Q: How does this starting minibinder sit on its target, an acyl-CoA thioesterase from Verrucomicrobiota?

Target: MAFDYVLERELAFYETDMAGIAHFSNFFRWMEITEHAFLKSLGFEPVVQEGDQFWGWPRVRASCDYHAPVRYGDRFQVHLFVKEIKQKSVVYFYRFRKVEADGSMTPMARAEMTSVYAGFDVPSQSMMALDLQTELLDKLEVAPPDLIKAARTHRP

Starting design: GLSPQTKKIFSLADRIFAEPADEEAFAELKQALKEASVEDWRQFFQTLGRMRKEAKENGDQEGVEETEFAANDAFRALLILAEES

Predicted complex (target, then binder):
Amino acid sequence: MAFDYVLERELAFYETDMAGIAHFSNFFRWMEITEHAFLKSLGFEPVVQEGDQFWGWPRVRASCDYHAPVRYGDRFQVHLFVKEIKQKSVVYFYRFRKVEADGSMTPMARAEMTSVYAGFDVPSQSMMALDLQTELLDKLEVAPPDLIKAARTHRP
Amino acid sequence: GLSPQTKKIFSLADRIFAEPADEEAFAELKQALKEASVEDWRQFFQTLGRMRKEAKENGDQEGVEETEFAANDAFRALLILAEES
């Protein structure tokens, strides 16, 4: 059973604006990267193809609250928490923290993203939201509420 | 070769990858998928699958991420189109 996942990254030059600060839209891609890594750690591919049938995780809602700028060369941690497991979707909470040279961490951002499990049939050109796989449900667990509450406020 | 419609879909997916908040590119992607034939959809998704497999075999993690993003952006557009019909 898993309820969280941690990914560390370094901000690349091409991810910055002219001021050397991360463009806010990159946070959504970092969330997607982290979700994909989490699914893979559980043995699930974020996109599956079998013939003309496809399955994936379109994101249908996202929000991000920014606390501090991140600059070229900064290292940061993306901490994914499973906030809610619904019939056809998962809601993830994300805590972003900058990793300082001494190993301490400072608040960077917090976010949420809702991913819907969906199947796509090419011949009929139809896309449908689907019930979560039983095998995935056997491995997913909602994070302890107190842990999410602490993460939301960036407090120990 | 890729059909003209499939090339257009790829071009839009590349724009969205480069600038994830490009709402105009996403609206154009949605429209391009709406106009695409079954053959165009098949070509787009099968080509992405092949690109992803090759990226994995070559240890190209960015390539893997790019193909997965493109697929899921297209899935999001298709899900919205399904709700509109």

A: Mainly through its third and fourth helices. Binder Phe45, Phe75 and Leu78 cover a hydrophobic patch including target Phe54, Phe120 and Met127, while the first helix ends beside target Arg29. All structures and outcomes here are computed, not measured. Each variant makes one change to the parent, the best binder so far, and is compared with it.

Q: Would you keep the Leu78Phe variant or drop it?

A: Drop it; predicted binding suffers. Both side chains reach from the fourth helix to target Phe120 and Met127. The ring finds no new partner and may fit less comfortably.

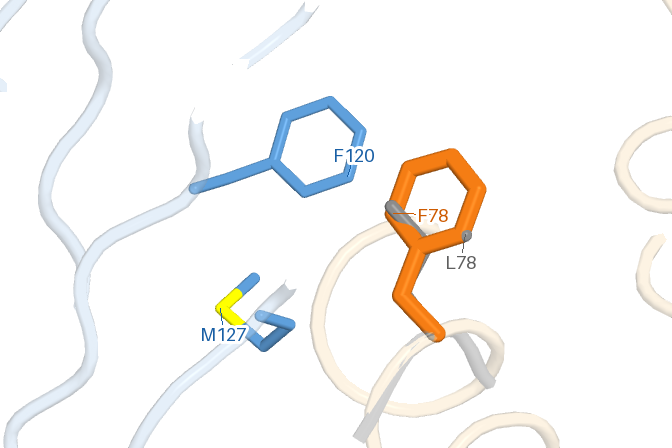
Leu78Phe, with the old side chain gray, the new one orange, and target Phe120 and Met127 blue. Each close-up shows one of several predicted models, with close polar atoms joined by dashes; the text follows the consensus of the predictions, so the two can differ.

Q: Is binding lost with Trp41Lys?

A: No, a large gain is predicted, and this becomes the parent. On the third helix, lysine retains tryptophan's packing against target Phe120 and Gln125 and adds a hydrogen bond to Gln125. A flexible chain with a polar tip may suit this edge of the patch. Elsewhere, target Arg29 gains hydrogen bonds to the backbone of binder Phe17 and Ala18 but loses its salt bridge to binder Asp73.

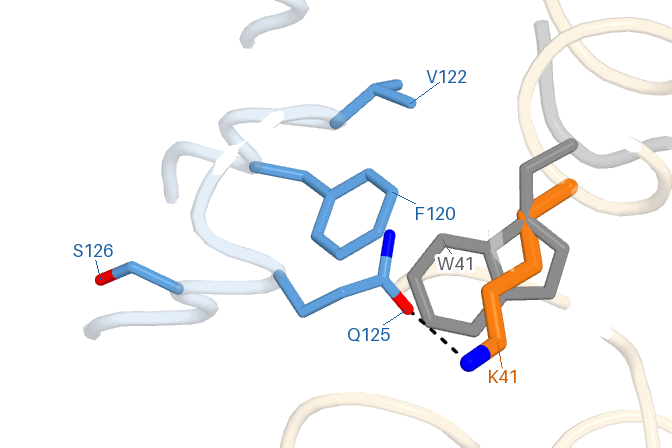
Trp41Lys with target Phe120, Val122 and Gln125.

Q: Can you tell me whether Leu78Trp improves or worsens binding?

A: It greatly worsens predicted binding. Tryptophan keeps leucine's partners and adds packing and a backbone hydrogen bond at target Gln125, so the contacts don't explain the loss. With both aromatics faring worse, space here is probably limited.

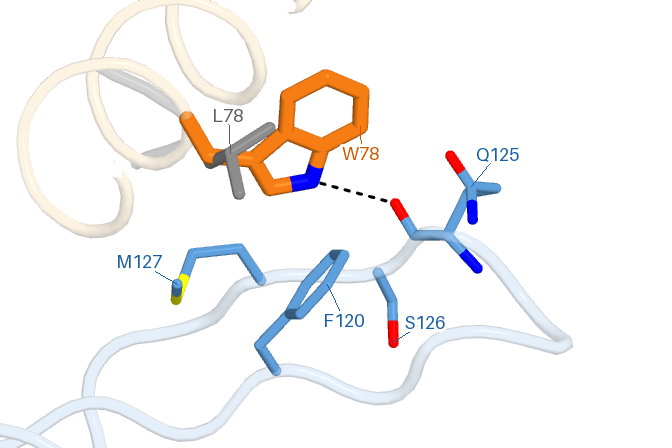
Leu78Trp beside target Phe120, Gln125 and Met127.

Q: What happens to binding in the Glu62Asp variant?

A: It likely stays put. This fourth-helix glutamate only grazes target Tyr14, and the shorter aspartate has no lasting contact, so there seems little to lose. Neutral changes like this aren't carried forward.

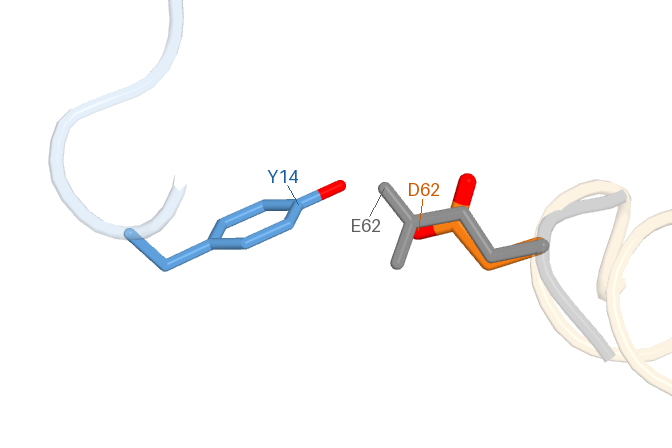
Glu62Asp near target Tyr14.

Q: Would you keep Phe45Tyr or drop it?

A: Either way; modelled binding doesn't shift. Both rings rest against target Phe54 and Phe120 from the third helix, so the added hydroxyl appears tolerated.

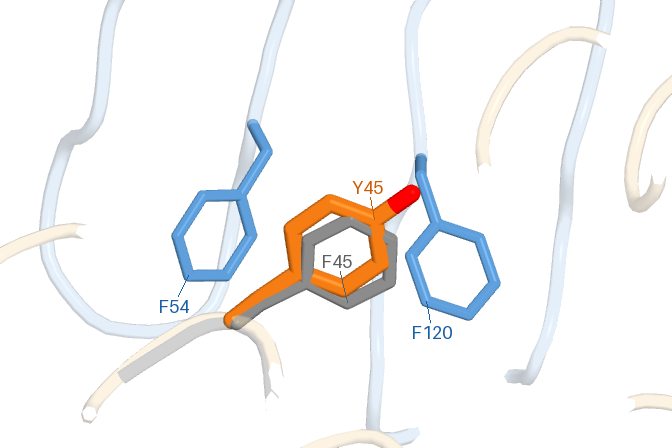
Phe45Tyr with target Phe54 and Phe120.

Q: Is binding lost with Phe45Ile?

A: Yes, it's predicted to decline. Isoleucine still meets target Phe54 and Phe120, but binder Phe75 loses touch with the latter. Binder Ala18 also loses its bond to target Arg29, though that happens harmlessly with tyrosine. A flat ring probably fills this aromatic patch better than a branched chain.

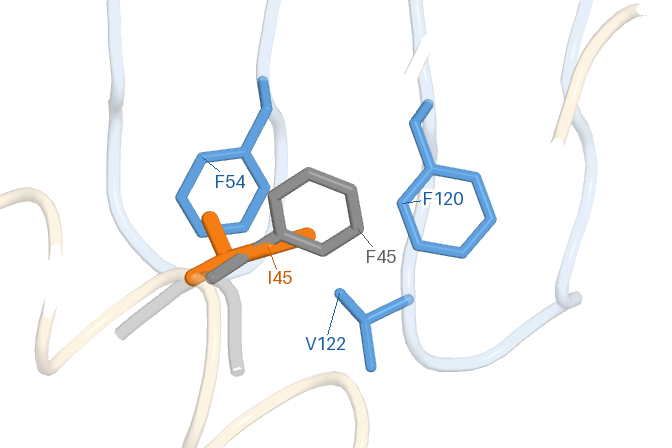
Phe45Ile beside target Phe54, Phe120 and Val122.

Q: Does Arg76Met improve or worsen binding?

A: Neither; the prediction is neutral. This fourth-helix arginine hydrogen-bonds to the backbone of target Arg59, whereas methionine lies against target Pro58 and Val60. Nonpolar packing may compensate for the missing bond.

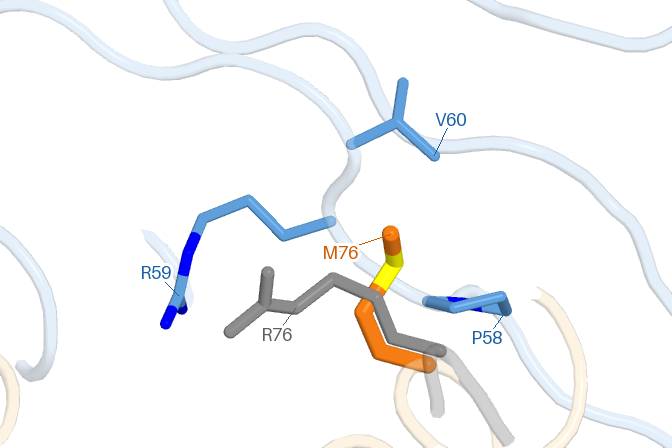
Arg76Met with target Pro58, Arg59 and Val60.

Q: What happens to binding with Arg42Tyr?

A: It's expected to hold steady. Tyrosine preserves this third-helix position's packing against target Asp52 and Val122. It also hydrogen-bonds to that aspartate while binder Gln46 stops doing so, perhaps an even trade.

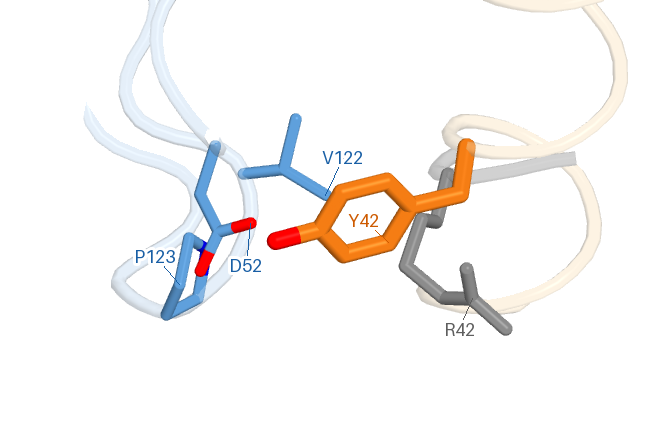
Arg42Tyr near target Asp52, Val122 and Pro123.

Q: Would you keep or drop Arg52Lys?

A: Either way; computed binding is about the same. Lysine maintains the salt bridge from the third helix to target Glu45. It also avoids arginine's close approach to the positive target Lys40 and hydrogen-bonds to the backbone of target Val47, without evident benefit.

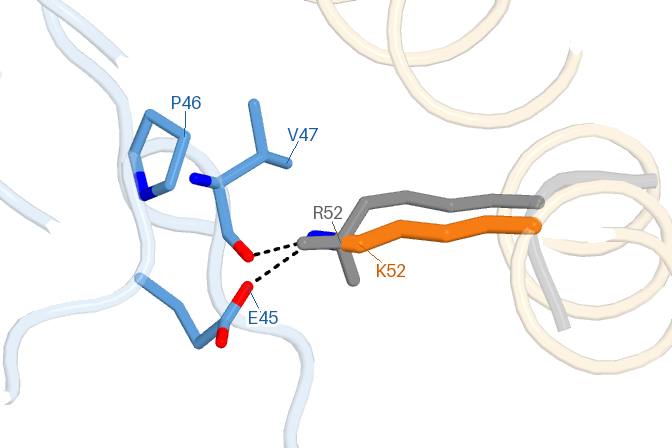
Arg52Lys with target Glu45, Pro46 and Val47.

Q: Is binding lost with Asn72Phe?

A: Yes, predicted binding falls sharply. This fourth-helix asparagine nestles against target Trp57 and hydrogen-bonds to its backbone. Phenylalanine touches target His36, Pro46, Val47 and Gly56 but cannot supply that bond, possibly leaving a buried polar group unpaired. Binder Phe17 and Ala18 also lose their bonds to target Arg29.

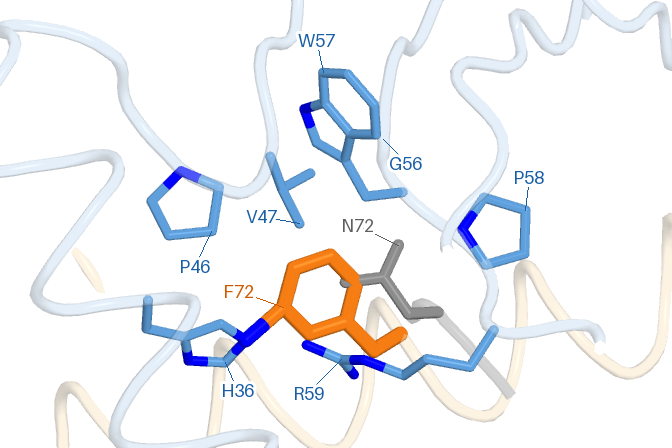
Asn72Phe among target His36, Pro46, Val47, Gly56 and Trp57.

Q: Can you tell me whether Phe69Arg helps or hurts binding?

A: Neither, by prediction. The fourth-helix ring's packing against target Arg29, Glu32, Ile33 and His36 gives way to a salt bridge with Glu32. That attraction may offset both the lost packing and the nearby positive charges of target Arg29 and Arg59.

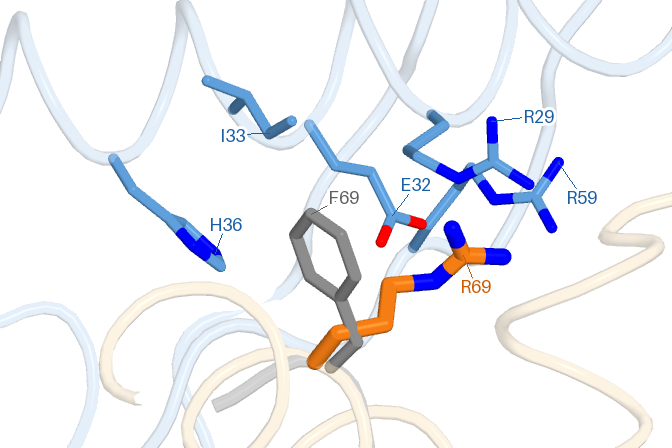
Phe69Arg with target Arg29, Glu32, Ile33, His36 and Arg59.

Q: What happens in the Pro20Ser variant?

A: Modelled binding stays level. This loop proline leans on target Ser25 and Arg29, while serine instead hydrogen-bonds to the backbone of target Ser25. Either arrangement seems to serve.

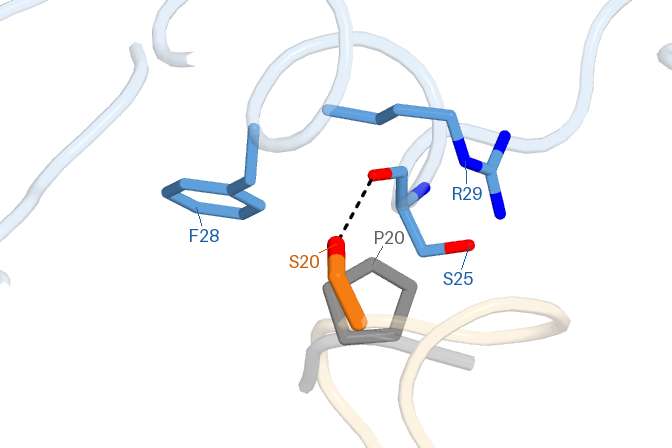
Pro20Ser beside target Ser25, Phe28 and Arg29.

Q: Would you keep the Asn72Trp variant or drop it?

A: Drop it; predicted binding suffers badly. Tryptophan spreads across target Glu32, Glu35, His36, Pro46 and Trp57, bonding to the backbone of Pro46 instead of Trp57. Binder Ala18 and Lys41 lose contacts too. As with phenylalanine, extra packing apparently cannot replace the original bond, and the bulk may unsettle the interface.

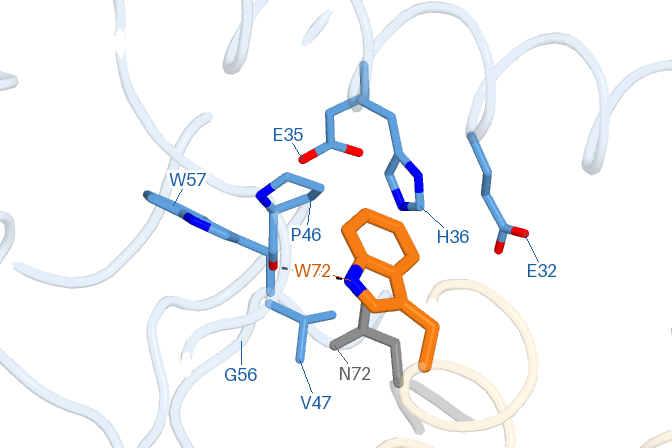
Asn72Trp among target Glu32, Glu35, His36, Pro46 and Trp57.

Q: Is binding lost with Gln46Lys?

A: No, it's predicted to be preserved. The third-helix glutamine hydrogen-bonds to target Gln49, Asp52 and the Gly51 backbone, and sits against target Phe54. Lysine merely brushes Gln49 and Phe54, suggesting those bonds contribute little, perhaps because water competes for them.

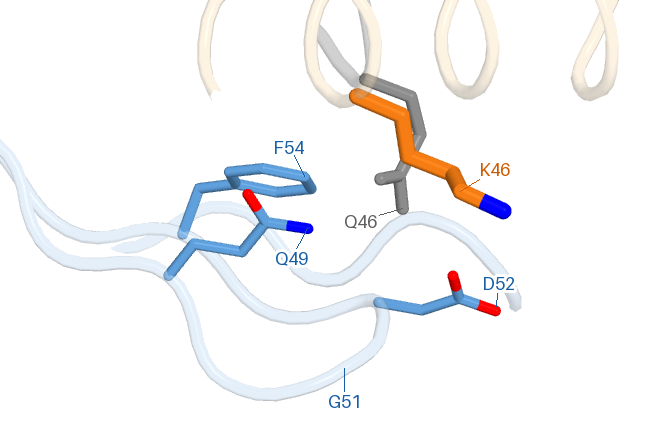
Gln46Lys with target Gln49, Gly51, Asp52 and Phe54.

Q: Does Phe17Trp improve or worsen binding?

A: It improves predicted binding and becomes the parent. Tryptophan keeps this first-helix position's packing and backbone hydrogen bond with target Arg29, and also reaches target Ile33. Covering that hydrophobic side chain plausibly helps. Elsewhere, binder Ala21 and Phe75 gain contact with target Phe28 and Val47, respectively, though binder Lys41 leaves target Phe120.

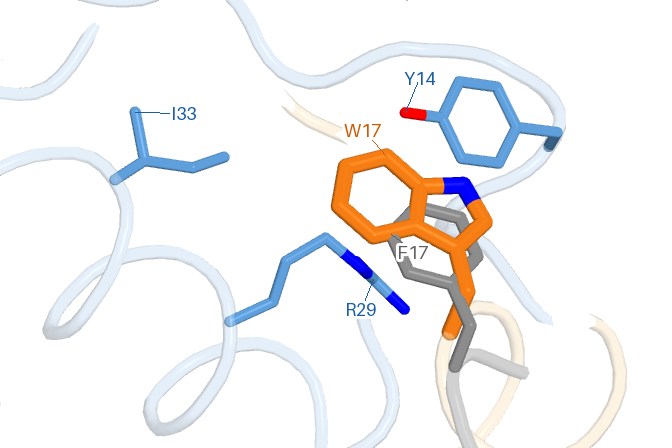
Phe17Trp near target Tyr14, Arg29 and Ile33.

Q: What happens to binding with Arg76Ala?

A: No real shift is expected. Alanine touches target Pro58 and gives up the bond to the backbone of target Arg59, but also removes a positive charge beside that arginine. Together with the methionine result, this suggests binder Arg76 adds little overall.

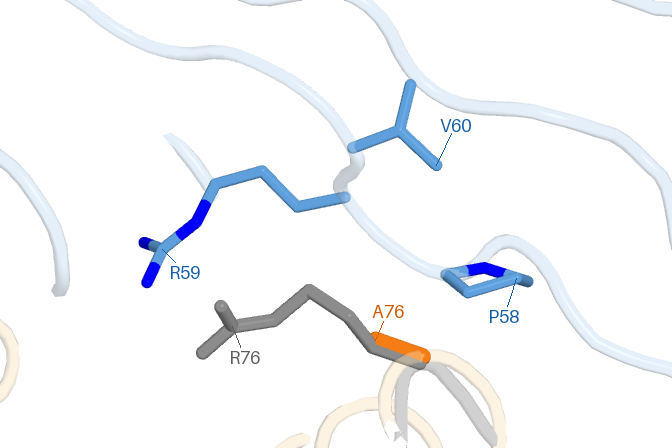
Arg76Ala beside target Pro58, Arg59 and Val60.

Q: Would you keep or drop Asn72His?

A: Either way; predicted binding holds, so the parent stays. Here asparagine hydrogen-bonds to target His36 and the backbones of target Pro46 and Trp57. Histidine preserves those bonds while packing more widely. A small ring therefore seems acceptable if it keeps the Trp57 bond that phenylalanine and tryptophan lose.

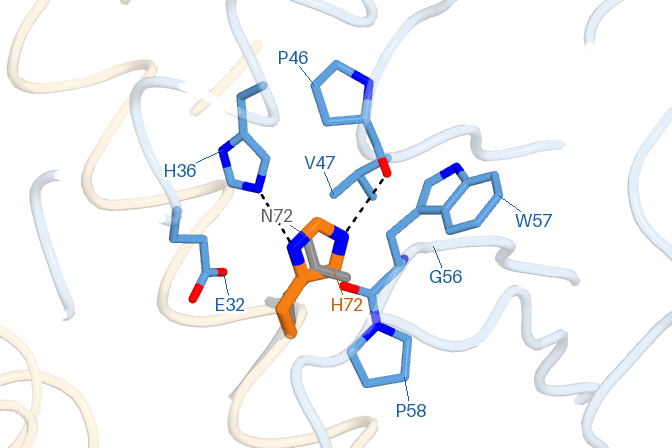
Asn72His among target His36, Pro46, Val47, Trp57 and Pro58.

Q: Which design ranks best overall?

A: The one carrying Trp41Lys and Phe17Trp. It is predicted to bind far better than the start, with a confidently modelled interface.

Final design: GLSPQTKKIFSLADRIWAEPADEEAFAELKQALKEASVEDKRQFFQTLGRMRKEAKENGDQEGVEETEFAANDAFRALLILAEES

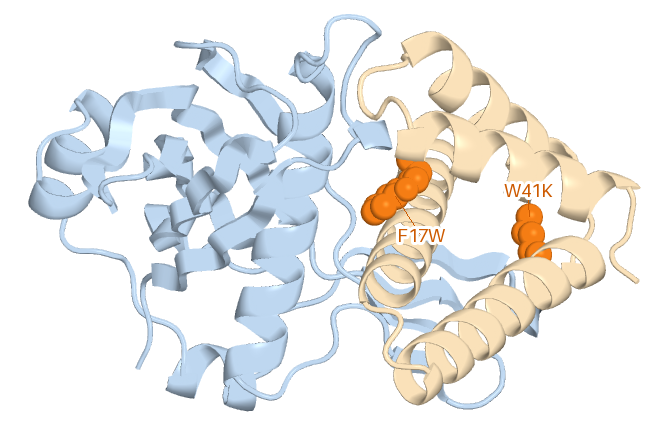
The final complex, with the target pale blue, the binder pale orange and side chains differing from the start as orange spheres.

Q: What does this target want from a binder?

A: The predictions favor a closely fitted hydrophobic center: phenylalanine or tyrosine at binder position 45 and leucine at 78, against target Phe54, Phe120 and Met127. Binder Phe75 also packs broadly there, though no variant tests it. Binder position 72 does best with a compact polar side chain, asparagine or histidine, that bonds to the backbone of target Trp57. At the edges, they favor lysine at binder position 41, bonding to target Gln125, and tryptophan at 17, spanning target Arg29 and Ile33.

Binder positions 20, 42, 46, 52, 62, 69 and 76 tolerate the changes tried. The predictions argue against phenylalanine or tryptophan at 72 or 78, even where they add contacts, and against trading the ring at 45 for isoleucine.